# Redesigning a minibinder against dCTP deaminase

The target was dCTP deaminase: MLADSEILEYVRSGQLIVEGFKEENLTPNGYDLTIAELMIPALGMRVNSGSSKIPPLTWFLTGTEEVVDLPRHITGQLWIRTSWARKGILSSFGKVDAGFRGNLTLSAFNASSREIEVSVGDRFAQIAFIRVSREPEKSYQERSGNYQDERGITLEPRKKSL

The starting binder was: HEDDEDLEQLLEAFLQLFLELFPDAGDPDDDDLEKFFDAFNFENLSSEDLEKFFEKAFRFVRRNFPDKDSATYKQVIRFLEQFFYFFQFQFYNQ

The predicted pose of the binder on its target:
């Protein structure tokens, strides 16, 4: 797991976080990602400024301000920040595959009985950067590539009738 | 606050249904929620398994909540739908 000084060295060399980097968002072993966009599919809401109230028991998406560009020897791991988890937000903890380039879309669920306010500009999730034990034979672009070089929130899940 | 009690009943029913579909997740008499979540995050869980699980969950709710105009039924169905989309998005976008 990279320390803050290691992350900063990569970023200053044009790697890891290539757009939207803010030094104040560094943590000892990660980086606090910033919300640039919110989407609440059930409400038909999509905003890139201000705040939204996430209804109870409701799925929502956030898109990051930051654009990552991971070399082939580094993967990312995502964690929801503790303040959101304590409010009852479930987030998908996902890997960011080595070689991925783009902003990040983070799926989340308000598992509480209350409306939760989420704002553009909030620090929502932290990414940790981890050296792989061996470089993958095929990168993200070579295996799936569905979201390579993507900007903004992309929504393509199949909807299932009830 | 009837809605809070109904939500707790929903989560209990959901847990019981999940344990029926994934019997290796744990003992139903055991309060070990970690086994439940470990089974749910199991790497060999296919998108087809997830879809089958939620199809059974929707069927279970429709059978056990016969008043489909009730606020409780609508809330449970909405919960399952939103929770399904949350997990489906995770699966297809990882």
């Amino acid at each position: 797991m990279l320390a803050d000084s290691e992350i900063l060295e990569y970023v200053r060399s044009g790697q890891l976080i290539v757009e939207g980097f803010k030094e104040e968002n560094l943590t000892p072993n990660g980086y606090d990602l910033t919300i640039a966009e919110l989407m609440i599919p059930a409400l038909g809401m999509r905003v890139n400024s201000g705040s939204s109230k996430i209804p109870p028991l409701t799925w929502f998406l956030t898109g990051t301000e930051e654009v990552v560009d991971l070399p082939r020897h580094i993967t990312g791991q995502l964690w929801i920040r503790t303040s959101w988890a304590r409010k009852g937000i479930l987030s998908s903890f996902g890997k960011v595959d080595a070689g991925f380039r783009g902003n990040l879309t983070l799926s989340a669920f308000n598992a509480s009985s209350r409306e939760i306010e989420v704002s553009v500009g909030d620090r929502f999730a932290q990414i940790a950067f981890i050296r792989v034990s061996r470089e993958p034979e095929k990168s993200y672009q070579e295996r799936s590539g569905n979201y390579q070089d993507e900007r903004g929130i992309t929504l393509e899940p199949r909807k299932k009738s009830l | 606050h009837e809605d809070d009690e109904d939500l707790e009943q929903l989560l209990e029913a959901f847990l019981q249904l999940f344990l029926e579909l994934f019997p290796d997740a744990g003992d139903p008499d055991d309060d070990d929620l970690e086994k439940f979540f470990d089974a749910f995050n199991f790497e060999n869980l296919s998108s087809e398994d997830l879809e089958k699980f939620f199809e059974k969950a929707f069927r279970f709710v429709r059978r056990n909540f016969p008043d489909k105009d009730s606020a409780t039924y609508k809330q449970v169905i909405r919960f399952l739908e939103q929770f399904f989309y949350f997990f489906q998005f995770q699966f297809y976008n990882q």

All structures and outcomes here were computed rather than measured, with each variant ranked by a model's assessment of its predicted interface.

## Round 1: glutamine 90 to alanine, tyrosine 92 to aspartate, asparagine 93 to histidine

These substitutions near the binder's C-terminus ranked about level with the start, which remained the running best. Ala90 still lay against the target's Ser92 but lacked glutamine's hydrogen bond. His93 added a hydrogen bond to the target's Tyr147, which Asp92 only grazed. The gain and loss may have offset each other.

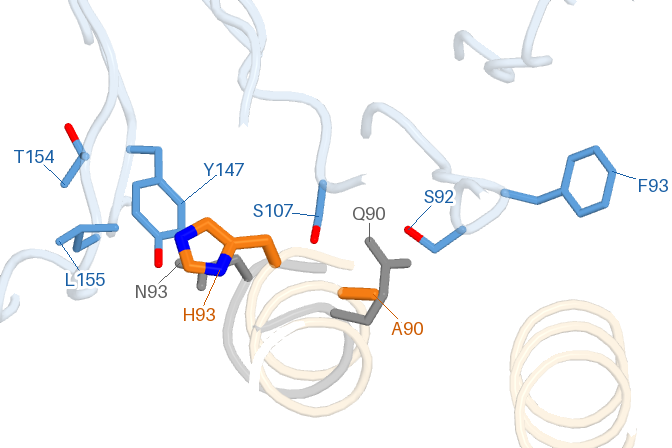
Binder His93 and Ala90 with target Ser92 and Tyr147, showing old side chains in gray, new ones in orange and target residues in blue. Dashes in these pictures mark polar contacts in a single prediction; the text follows the consensus of the predictions, so the two can differ.

## Round 2: leucine 7 to tryptophan, glutamine 82 to valine, glutamine 90 to serine

The variant ranked lower and was dropped. The model could not place it reliably. Both glutamines, in binder helix 4, had made hydrogen bonds, Gln82 to the backbone of target Trp59 and Gln90 to target Ser92. Leu7 in helix 1 had no regular partner. Valine suits helices poorly, but no single substitution could be blamed.

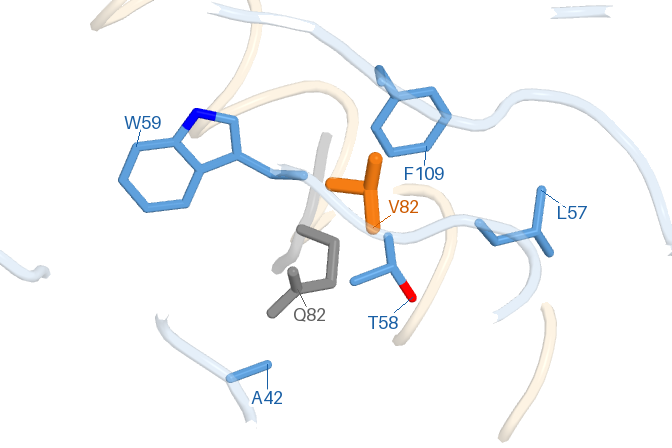
Binder Val82, overlaid on the earlier pose, with target Thr58 and Trp59.

## Round 3: arginine 78 to tyrosine, glutamine 82 to leucine, tyrosine 85 to valine

This helix 4 trio ranked lower and was discarded, its placement uncertain. Arg78 had hydrogen-bonded to the target's Thr58 and the backbone of Pro56 and Leu57, while Gln82 and Tyr85 had engaged its Trp59. Changing so much along one target strand may have been too disruptive.

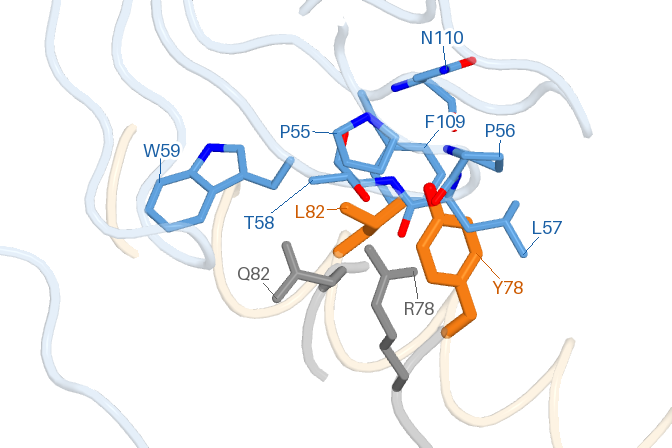
Binder Leu82 and Tyr78, overlaid on the earlier pose, with target Leu57, Thr58 and Trp59.

## Round 4: glutamate 51 to tyrosine, tyrosine 85 to glutamate, phenylalanine 86 to tryptophan

The design ranked far higher and became the running best. In helix 4, Trp86 kept phenylalanine's packing against the target's Trp59, Leu90, Ser91, Ala108 and Phe109, and hydrogen-bonded to its Ser107. Glu85 preserved contact with target Trp59 and added a hydrogen bond to it. Tyr51 in helix 3 made no lasting contact.

The binder also shifted, bringing its Leu21 and Gln75 onto target Leu57 and its Leu17 onto target Ala111, while Arg78 lost its bond to the Leu57 backbone. Adding hydrogen bonds while keeping the packing plausibly helped, since an indole offers both a broad ring and an NH donor.

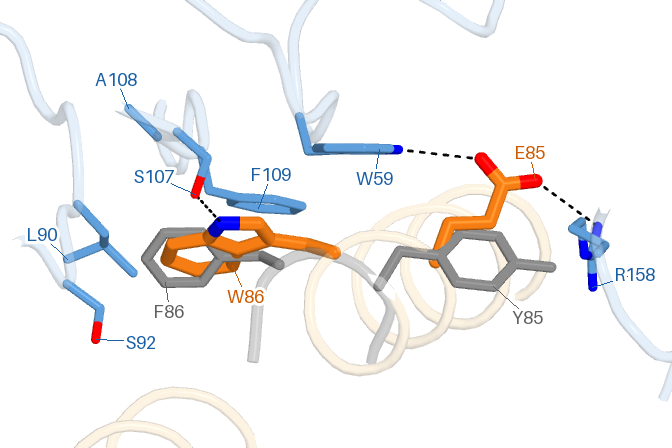
Binder Trp86 and Glu85 with target Trp59, Ser107 and Phe109.

## Round 5: aspartate 6 to glycine, leucine 10 to glutamate, phenylalanine 83 to glutamate

The ranking fell far lower, and the variant was rejected. No dependable binding arrangement emerged. In helix 1, Leu10 had rested on target Ser92 and Asp6 had brushed it; Phe83 in helix 4 had met target Phe109. Putting charges into greasy contacts was probably costly, and glycine can loosen a helix.

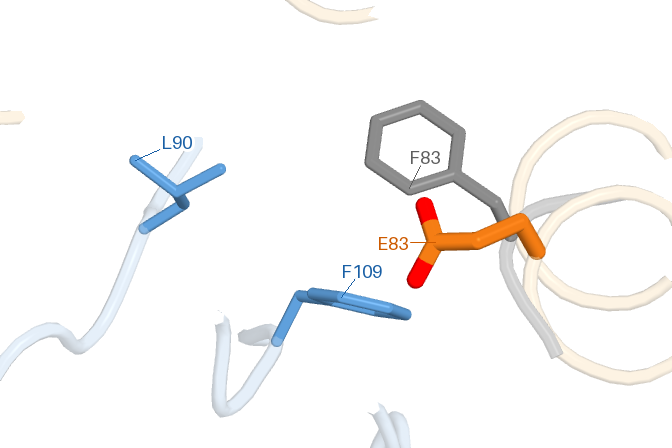
Binder Glu83, overlaid on the earlier pose, with target Leu90 and Phe109.

## Round 6: phenylalanine 79 to leucine, phenylalanine 89 to leucine, tyrosine 92 to tryptophan

These helix 4 substitutions ranked far lower and were abandoned. The model found no convincing fit. Phe79 had covered the target's Leu57 and Phe109, and Phe89 its Trp59, Leu61 and Ser107; Tyr92 had only skimmed its Lys159. Leucine, though hydrophobic, may have been too small to replace the rings.

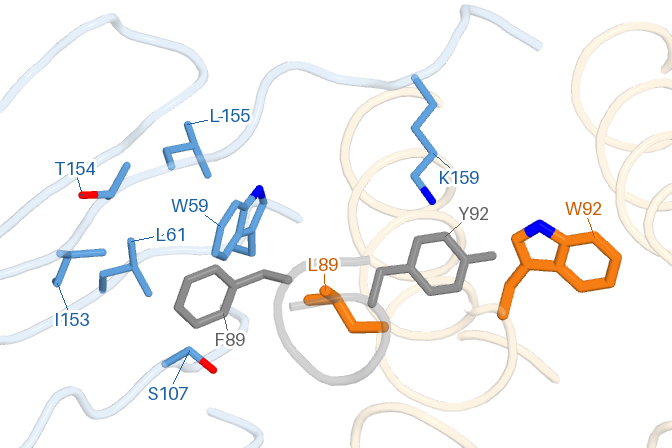
Binder Leu89 and Trp92, overlaid on the earlier pose, with target Trp59, Leu61 and Lys159.

## Round 7: phenylalanine 58 to histidine, arginine 78 to alanine, glutamate 81 to threonine

The result ranked far lower and was set aside, with its position unresolved. Phe58 in helix 3 had leaned on target Leu162. In helix 4, Arg78 had only light contact with target Pro56 and Leu57, and Glu81 nothing consistent. Such modest contacts did not readily explain the drop.

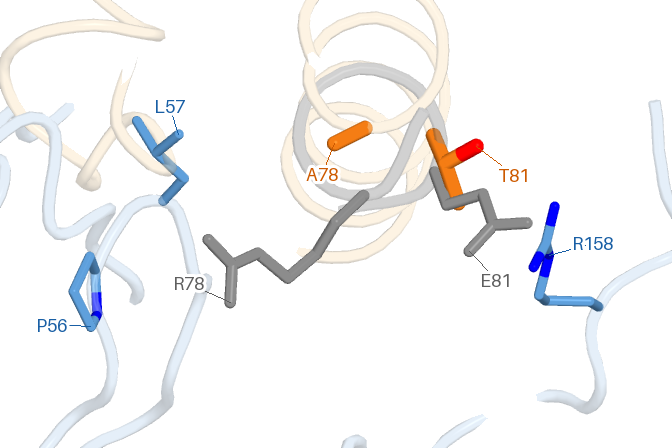
Binder Ala78 and Thr81, overlaid on the earlier pose, with target Pro56 and Leu57.

## Round 8: proline 23 to lysine, arginine 78 to tyrosine, phenylalanine 89 to tyrosine

This combination ranked higher and took over as the running best. Where arginine had hardly reached, Tyr78 packed against target Leu57 and Thr58 and hydrogen-bonded to the latter. Tyr89 retained phenylalanine's contacts and bonded to the backbone of target Thr154. Position 23 in helix 1 stayed off the interface.

Both tyrosines combined ring packing with a polar contact, a likely source of the gain. Tyr78 had also appeared in round 3, so a failed combination need not condemn every member.

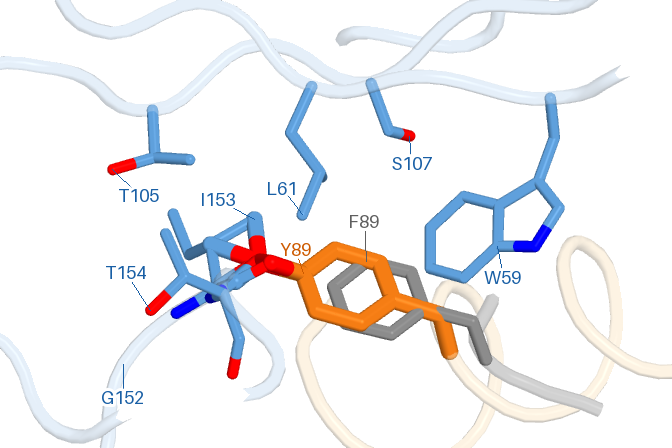
Binder Tyr89 with target Trp59, Leu61 and Thr154.

## Round 9: glutamine 75 to lysine, phenylalanine 84 to tyrosine, phenylalanine 87 to methionine

Ranking higher, these helix 4 substitutions joined the running best. Unlike the unengaged Phe84, Tyr84 reached the target's tail, hydrogen-bonding to the Lys160 backbone and packing against Leu162. Lys75 maintained glutamine's contact with target Leu57, and position 87 still had no steady partner. Tyr84 was the likeliest contributor, although it was not tested alone.

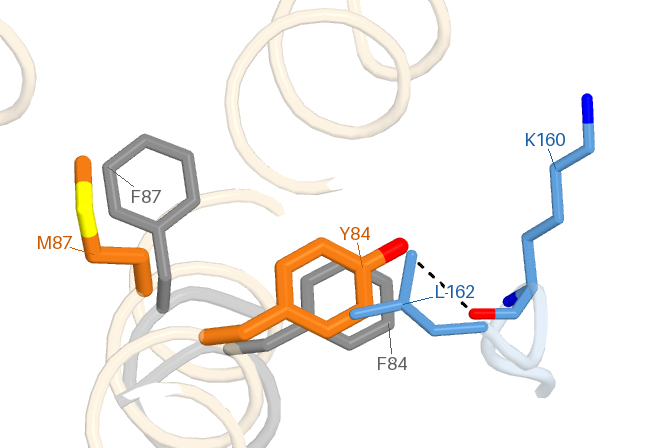
Binder Tyr84 and Met87 with target Lys160 and Leu162.

## Round 10: glutamine 82 to alanine, asparagine 93 to leucine

The ranking hardly moved, so neither substitution was kept. Ala82 gave up glutamine's bond to the target's Trp59 backbone and most of its packing. In the terminal loop, Leu93 kept contact with target Glu156, reached Lys159 and bonded to Tyr147 through its own backbone. Either these gains compensated, or Gln82 mattered less than its contacts suggested.

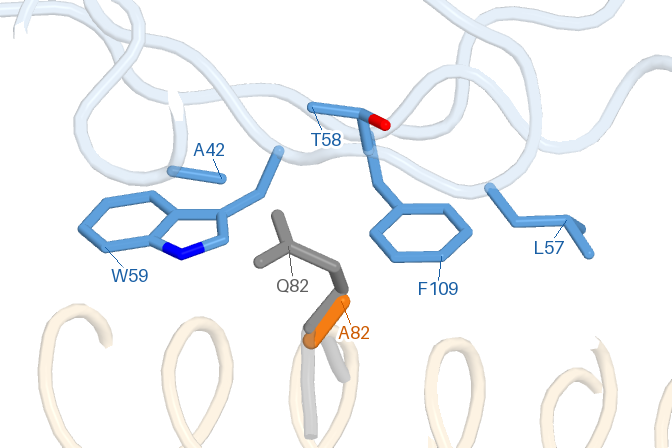
Binder Ala82 with target Leu57, Trp59 and Phe109.

## Round 11: alanine 13 to isoleucine, glutamate 55 to valine

The pair ranked about the same and was not adopted. Ile13 in helix 1 merely grazed target Leu90, as did Val55 in helix 3 with target Leu162, just like their predecessors. Binder Gln90 gained a hydrogen bond to target Ser92, but the greasier side chains brought no closer packing.

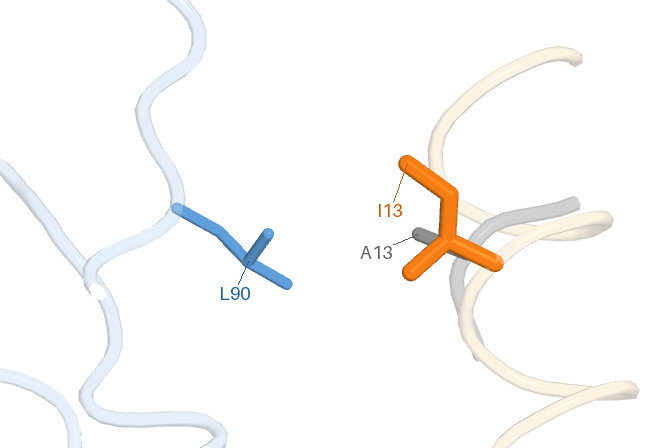
Binder Ile13 with target Leu90.

## Round 12: leucine 7 to lysine, leucine 17 to isoleucine

These helix 1 substitutions ranked higher, giving a new running best. Leu17 had sat against target Ala111, whereas Ile17 lightly touched the target's Leu57, Leu90, Phe109 and Ala111. Position 7 remained out of contact. Binder Gln90 settled against target Ser92, while binder Gln88 lost a bond to the Lys160 backbone. These small changes did not clearly explain the improvement.

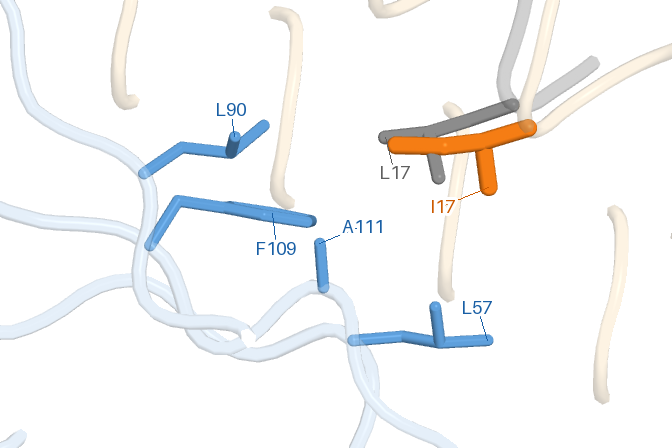
Binder Ile17 with target Leu57, Leu90, Phe109 and Ala111.

## Round 13: phenylalanine 79 to tyrosine, glutamate 85 to aspartate

Although conservative, this helix 4 pair ranked far lower and was rejected. Tyr79 kept contact with target Leu57 but lost Phe109, and Asp85 lost the hydrogen bond to target Trp59. Perhaps aspartate was too short, or the hydroxyl unwelcome in a nonpolar spot. The binder shifted, pulling its Leu21 and Tyr78 off target Leu57. A new salt bridge between binder Asp30 and target Arg114 did not rescue it.

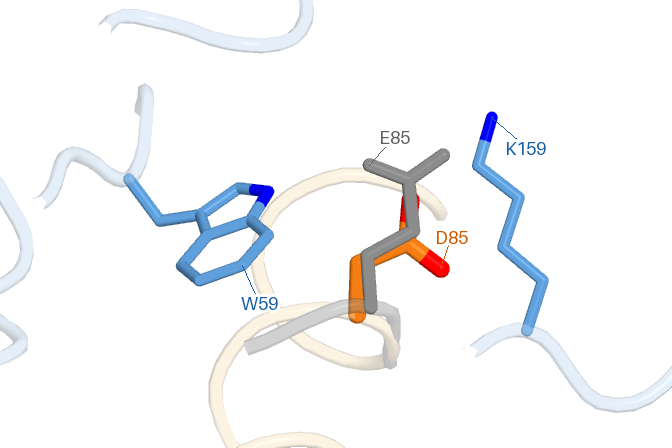
Binder Asp85 with target Trp59 and Lys159.

## Round 14: glutamate 34 to tyrosine, lysine 68 to glutamate, asparagine 93 to histidine

The variant ranked roughly even, leaving the running best in place. Positions 34, in helix 2, and 68, in a loop, were off the interface before and after. His93 lost asparagine's bond to the target's Glu156 backbone, suggesting that this bond was dispensable.

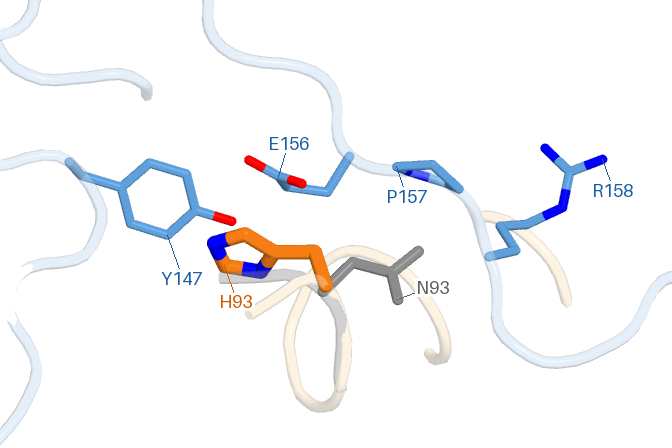
Binder His93 with target Tyr147 and Glu156.

## Round 15: aspartate 6 to leucine, aspartate 30 to proline, phenylalanine 58 to leucine

With its rank essentially unchanged, this set was not retained. Leu6, like aspartate, just brushed target Ser92, and position 30 in helix 2 stayed clear of the target. Leu58 had less contact with target Leu162 than phenylalanine had, but binder Phe54 moved against that residue, possibly compensating.

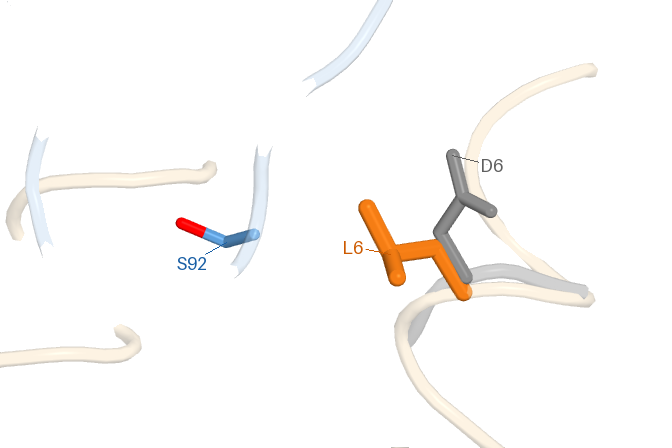
Binder Leu6 with target Ser92.

## The final design

The best design, from round 12, carried the substitutions of rounds 4, 8, 9 and 12. It ranked far higher than the start, with a confidently predicted interface.

Its sequence was: HEDDEDKEQLLEAFLQIFLELFKDAGDPDDDDLEKFFDAFNFENLSSEDLYKFFEKAFRFVRRNFPDKDSATYKKVIYFLEQFYEWMQYQFYNQ

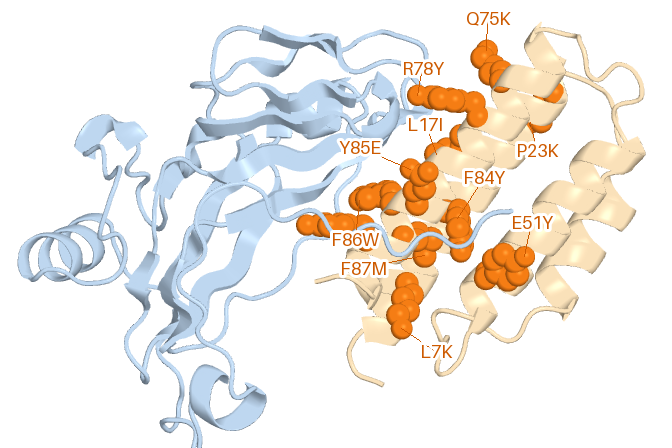
The final complex, with the target pale blue, the binder pale orange and side chains that differ from the start as orange spheres.

## What the target wants from a binder

The predictions favored a helix laying aromatic side chains across the target's Leu57, Trp59, Leu61, Leu90 and Phe109. Binder positions 79 and 83 suited phenylalanine, supported by nonpolar Leu10 and Leu21. Rings that also hydrogen-bond featured in the improved designs: Trp86 toward target Ser107, Tyr78 toward Thr58 and Tyr89 toward the Thr154 backbone. Binder Glu85 supplied a polar partner for target Trp59, while binder Tyr51, Phe58 and Tyr84 packed against target Leu162.

The predictions disfavored combinations that shrank the central rings, put charge into nonpolar contacts, or paired a hydroxyl at binder position 79 with a shorter acid at 85. Positions 90 and 93 were more forgiving. Because substitutions always came in groups, each positional preference remained an inference.